A lone tryptophan, sitting on a short helix beside two glutamates, marks this site on YwnH, a phosphinothricin acetyltransferase from Pseudomonadota. The binder is an antibody Fv. Structures and outcomes here are computed rather than measured, so read every effect on binding as a prediction.

Target: MKIRTVTPQDAEALTQLLNDVIGAGGTTALETPLTPAEFSEWFISGSTALSCQVAEVDGLLVGFQALSADDALPPDTADIATFSRLSPKVRGVGSALFPATLAAAKSHGFKHINATIRADNVGGLAYYHKMGFRDYDRLPQVPLSDGTPIDRIKKRFSL

Starting Fv: VH: EVQLVQSGAEVKKPGSSVKVSCKASGGTFKDYAISWVRQAPGQGLEWMGVIFPPTGTANYAQKFQGRVTITADESTSTAYMELSSLRSEDTAVYYCARPSGPSPSSPLAYWGQGTLVTVSS VL: NFMLTQPHSVSESPGKTVTISCTRSSGRIELNYVQWYQQRPGSAPTTVIYENDKRPSGVPDRFSGSIDSSSNSASLTISGLKTEDEADYYCQSFRIKEYYAVFGGGTKLTVL

Numbering is sequential along each chain. Binder residues are labelled VH or VL, and unlabelled residues are the target's. The helix carries Ala37, Glu38, Glu41 and Trp42, and faces CDR-H3 and CDR-L3. CDR-H2 covers the preceding loop, Thr32 to Thr35, while CDR-L1 meets the loops around Ser47 and Asp71. Each mutant is built on and compared with the template, meaning the best design so far.

The first mutant is VH S103A/VL Y33K. VH Ser103 in CDR-H3 hydrogen-bonds to Glu41, while VL Tyr33 in CDR-L1 bonds to the Ser45 backbone and rests against Ser47. The pair gives a better predicted binder, which becomes the template. VH Ala103 only grazes Ala37 and Glu41, but VL Lys33 forms a salt bridge with Glu41. That charge pairing plausibly outweighs the lost hydrogen bonds, though the mutations aren't separated here.

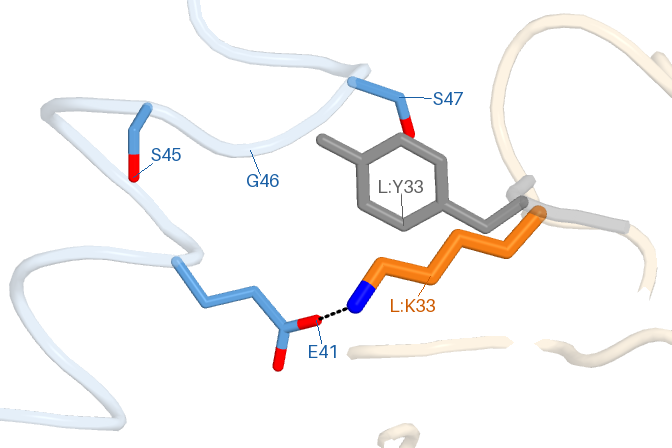
VL Y33K near Glu41, Ser45, Gly46 and Ser47, with the old side chain gray, the new one orange and target residues blue. In every panel, a dashed line is a polar contact in that particular model; only those that persist from model to model count as bonds in the text.

VH P54L/A103S changes the CDR-H2 proline lying against Thr35 and the alanine grazing the helix. This is a poorer predicted binder, so the template stays. VH Leu54 still meets Thr35 and VH Ser103 regains its bond to Glu41, leaving the decline unexplained by the contacts.

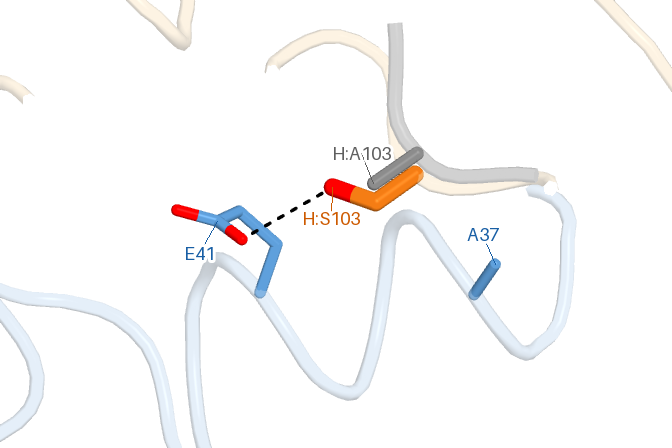
VH A103S beside Ala37 and Glu41.

VL L31M replaces a CDR-L1 leucine that nestles against Thr48 and Ala69 and makes a backbone hydrogen bond with Ser47. The result is a far poorer predicted binder, with no reliable placement on the target. Methionine is also hydrophobic, so leucine's branched shape is probably what suits this spot.

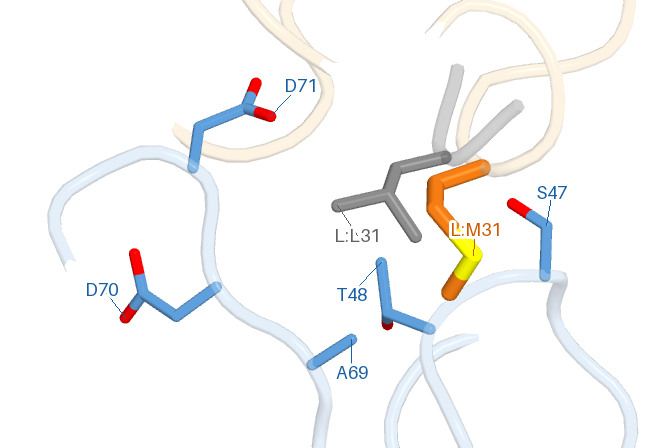
VL L31M laid onto the template's pose, with Ser47, Thr48, Ala69 and Asp71.

In VH A103S/VL R95K, the outgoing alanine skims Ala37 and Glu41, and the CDR-L3 arginine has no lasting target contact. The mutant is a better predicted binder, and both mutations carry forward. VH Ser103 bonds to Glu41 again, while VL Lys95 finds no steady partner. The same serine appeared in a poorer mutant, so its bond alone can't explain both results. An indirect effect on CDR-L3 is possible.

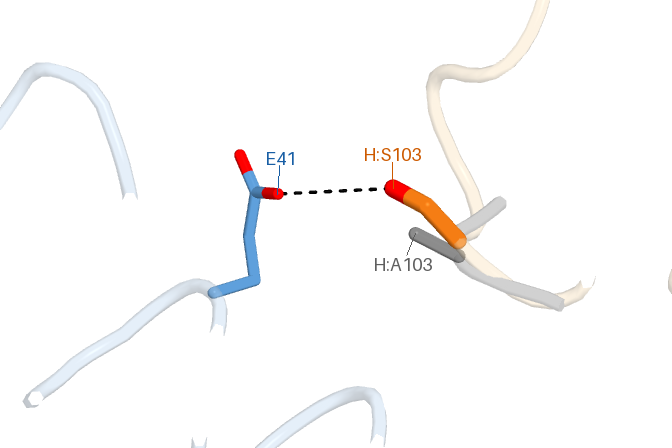
VH A103S next to Glu41.

VL K33N exchanges the lysine paired with Glu41 for a shorter, neutral amide. That makes a poorer predicted binder. VL Asn33 merely brushes Glu41 and Ser47, although VH Pro54 picks up contact with Thr35. This single mutation suggests that lysine's charge and reach matter here.

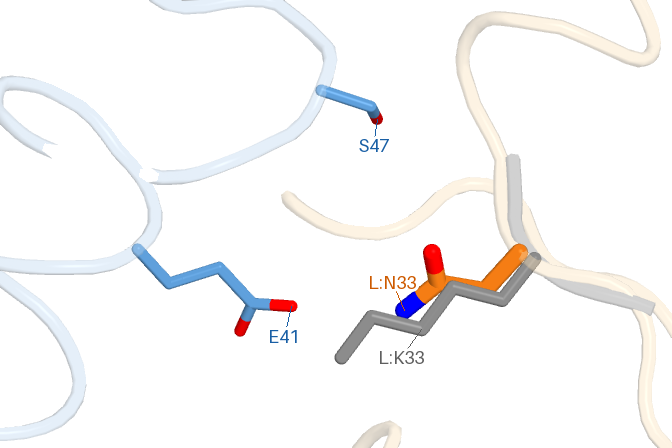
VL K33N with Glu41 and Ser47.

VH F52W/VL L31S enlarges the CDR-H2 ring lying over Thr35 and Glu38, and shrinks the leucine against Thr48 and Ala69. Together they give a much poorer predicted binder with no dependable pose. Losing the leucine's fit would agree with the methionine result, but the bulkier ring may contribute too.

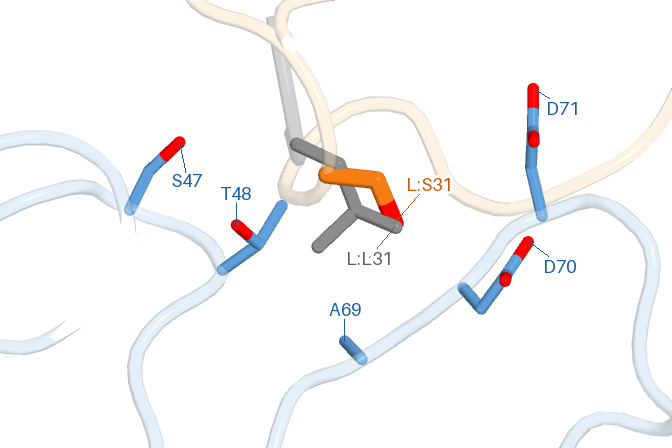
VL L31S among Ser47, Thr48, Ala69 and Asp71.

VH S105R/VL R28H alters a CDR-H3 serine in glancing contact with Glu41 and a CDR-L1 arginine that has a backbone hydrogen bond with Asp71. It is a far poorer predicted binder, and its position on the target is uncertain. Arginine might crowd CDR-H3 despite the nearby acid, or histidine might unsettle CDR-L1.

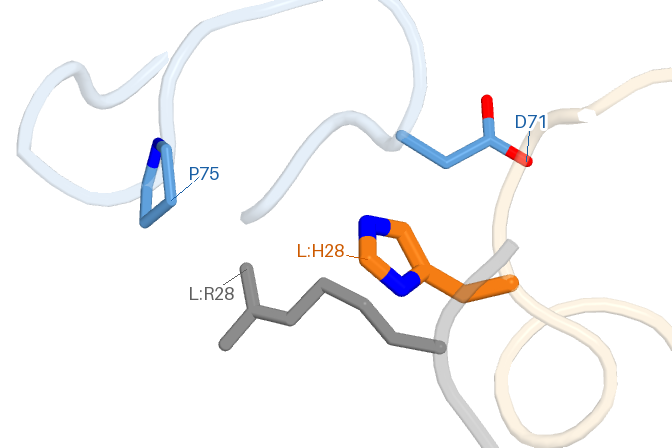
VL R28H beside Asp71 and Pro75.

VH S103P/VL N32H replaces residues that hydrogen-bond to Glu41 and Asp71, respectively. The outcome is a much poorer predicted binder, in a shifted pose. VH Pro103 lies against Trp42 with a backbone hydrogen bond, and VL His32 bonds to and leans on Asp71. Neighbouring CDR-H3 prolines gain contact with the glutamates, and VL Lys97 reaches Ser68. However, the VL Lys33 salt bridge disappears, as do the VL Arg28 bond to Asp71 and the VH Phe52 contact with Glu38. Those losses likely outweigh the gains.

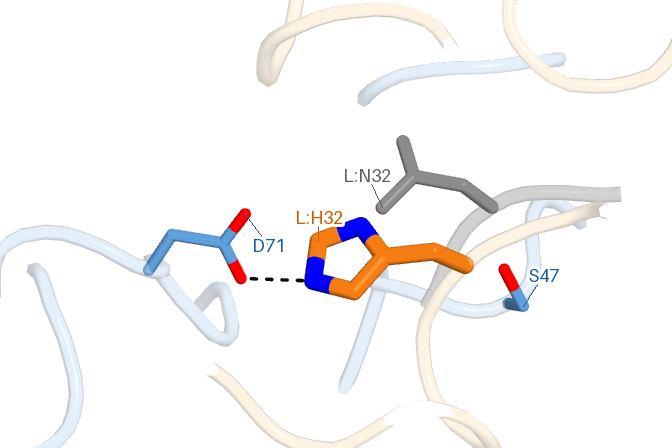
VL N32H with Ser47 and Asp71.

VH S103P/VL E30T changes the same Glu41-bonded serine, along with a CDR-L1 glutamate that just reaches Ser47. This is a far poorer predicted binder, without a trustworthy pose. The proline is common to both mutants and may distort CDR-H3, but it is never tested alone.

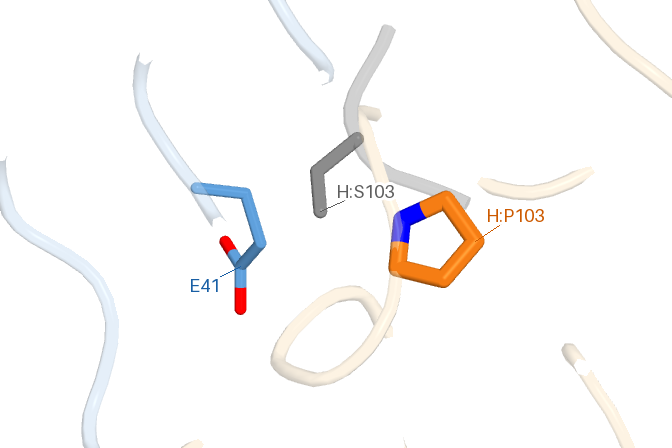
VH S103P laid onto the template's pose beside Glu41.

VH T55L/VL K97F puts hydrophobic residues in place of a CDR-H2 threonine skimming Thr32, Pro33, Thr35 and Glu38, and a CDR-L3 lysine lying against Trp42. A much poorer predicted binder results, with no convincing pose. Either bulkier side chain may fit badly against this largely polar surface.

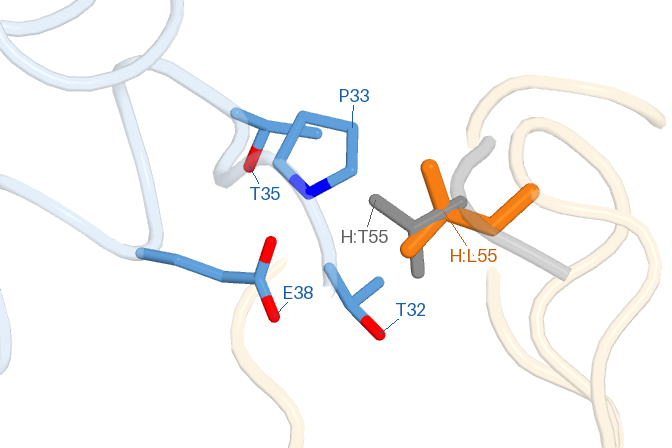
VH T55L laid onto the template's pose, with Thr32, Pro33, Thr35 and Glu38.

VH S105G/VL Y99R trims the serine brushing Glu41 and replaces a CDR-L3 tyrosine that touches and hydrogen-bonds to Glu38. This mutant is a better predicted binder and takes over as the template. VL Arg99 forms a salt bridge with Glu38 and bonds to Thr32, while VH Gly105 makes no steady contact. In VH, Pro54, Thr55 and Pro104 settle against the target's Thr35, Pro33 and Glu41, respectively. VH Phe52 leaves Thr35, and VH Ser103 loses its Glu41 bond. Giving the other glutamate a positive partner is an appealing explanation, though glycine's flexibility could also help.

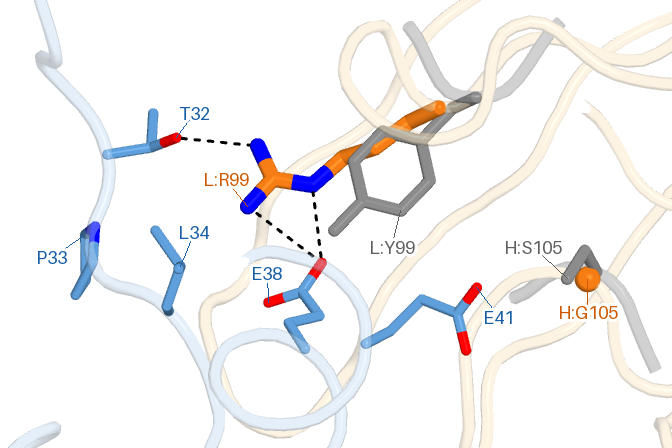
VL Y99R and VH S105G with Thr32, Pro33, Leu34, Glu38 and Glu41.

VL K97L swaps the lysine against Trp42 for a branched, uncharged residue. It is a far poorer predicted binder. VL Leu97 still touches Trp42, and VL Arg24 gains a salt bridge with Asp71, but VH Pro54 loses Thr35 and VL Leu31 loses a contact with Asp71. Covering the tryptophan seems insufficient, and lysine's length or charged tip may help seat the whole Fv.

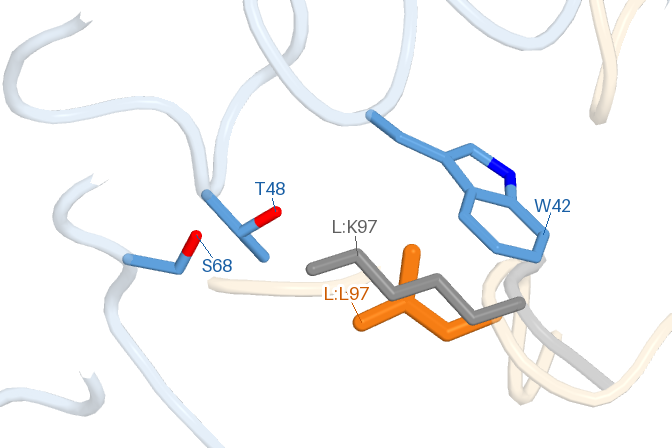
VL K97L near Trp42, Thr48 and Ser68.

VH P104K/VL K33Y replaces the CDR-H3 proline resting on Glu38 and Glu41, and returns Glu41's lysine partner to tyrosine. The combination is a much poorer predicted binder that can't be placed reliably. Removing the salt bridge probably hurts, and a lysine in CDR-H3 doesn't rescue it, perhaps because the proline shapes that loop.

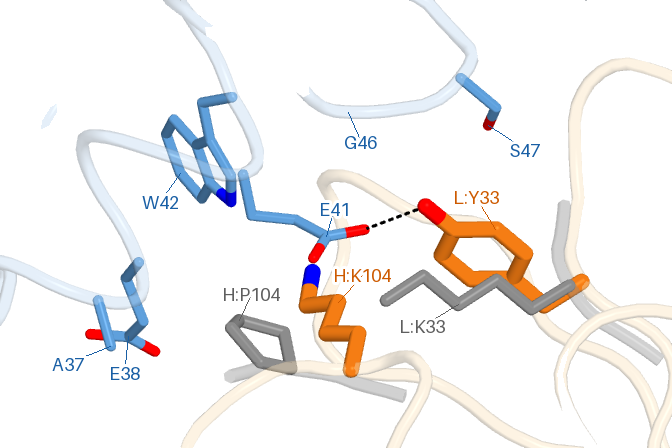
VL K33Y and VH P104K with Ala37, Glu38, Glu41, Trp42 and Ser47.

VH P54L, on its own, changes the proline against Thr35. Here it gives a better predicted binder, which becomes the template. VH Leu54 meets the same threonine, so the contacts offer no clear reason. Its earlier, poorer showing came with another mutation on a different template, suggesting that context matters.

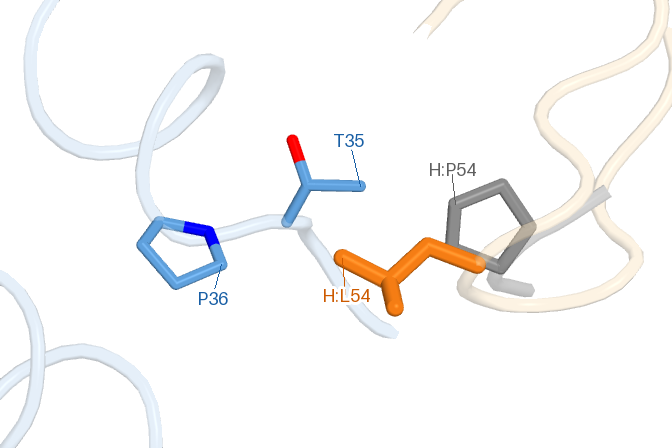
VH P54L beside Thr35 and Pro36.

VL R28I/K97M removes the arginine with the backbone bond to Asp71, and the lysine that now both touches Trp42 and bonds to Ser68. This yields a poorer predicted binder. VL Ile28 keeps the backbone bond and presses against Asp71, while VL Met97 keeps Trp42 but loses Ser68. The missing bond, or reduced positive charge facing an acidic site, could be responsible.

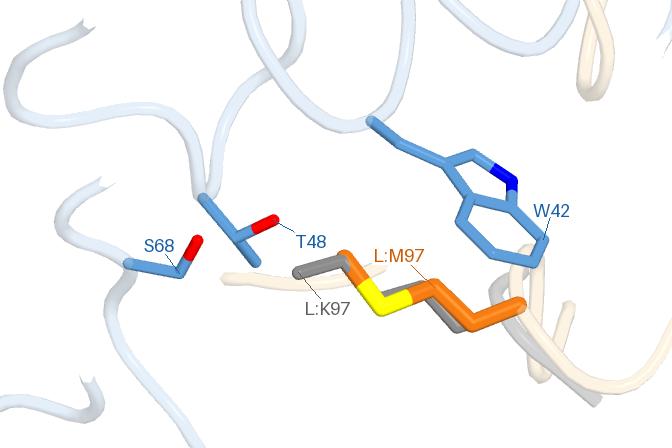
VL K97M near Trp42, Thr48 and Ser68.

VH F52L/L54E changes the CDR-H2 residues lying against Glu38 and Thr35, respectively. It is a comparable predicted binder, and the template stays. VH Leu52 only grazes Glu38, while VH Glu54 maintains contact with Thr35. This edge appears tolerant, unless opposing effects cancel.

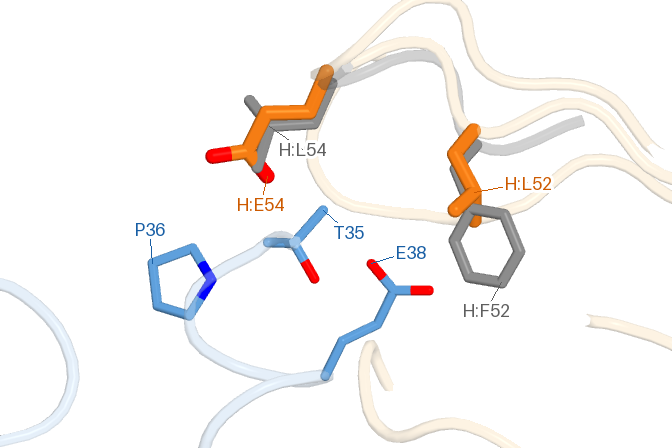
VH F52L/L54E with Thr35, Pro36 and Glu38.

The best design overall carries VH P54L/S105G and VL Y33K/R95K/Y99R. It is a far better predicted binder than the start, with a confidently modelled interface.

Final Fv: VH: EVQLVQSGAEVKKPGSSVKVSCKASGGTFKDYAISWVRQAPGQGLEWMGVIFPLTGTANYAQKFQGRVTITADESTSTAYMELSSLRSEDTAVYYCARPSGPSPGSPLAYWGQGTLVTVSS VL: NFMLTQPHSVSESPGKTVTISCTRSSGRIELNKVQWYQQRPGSAPTTVIYENDKRPSGVPDRFSGSIDSSSNSASLTISGLKTEDEADYYCQSFKIKERYAVFGGGTKLTVL

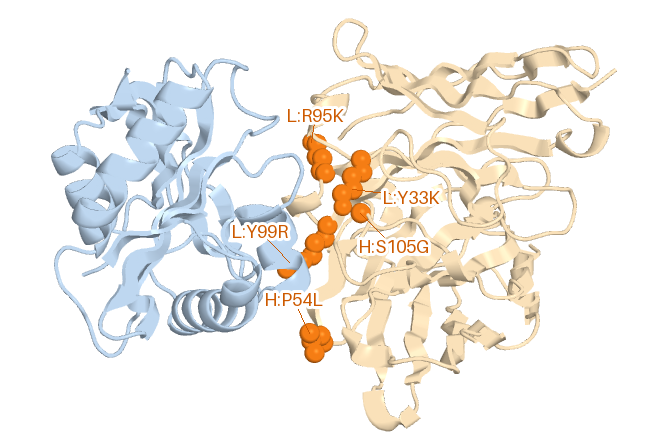
The whole final complex, with the target pale blue, the binder pale orange and side chains that differ from the start as orange spheres.

For this target, the predictions favor long, positive side chains facing the helix glutamates: VL Lys33 at Glu41, and VL Arg99 at Glu38, where it also bonds to Thr32 and the Pro33 backbone. They favor lysine at VL 97, able to lie against Trp42 while bonding to Ser68, and leucine at VL 31, against Thr48, Ala69 and Asp71. The best design also keeps VL Arg28 and VL Asn32 bonded to Asp71, VH Pro102 and VH Pro104 on the helix, and a small residue at VH 105, though none of these is tested alone. CDR-H2 appears to allow more variety at VH 52 and 54, with leucine preferred over proline at 54 in the final context.

The predictions argue against hydrophobic replacements for VL Lys97, neutral residues at VL 33, and even a conservative change to VL Leu31. On the weaker evidence of paired mutations, they also disfavor proline at VH 103 and long, basic residues at VH 104 or 105. Positive charge seems to help where it can reach its partner without disturbing the loops.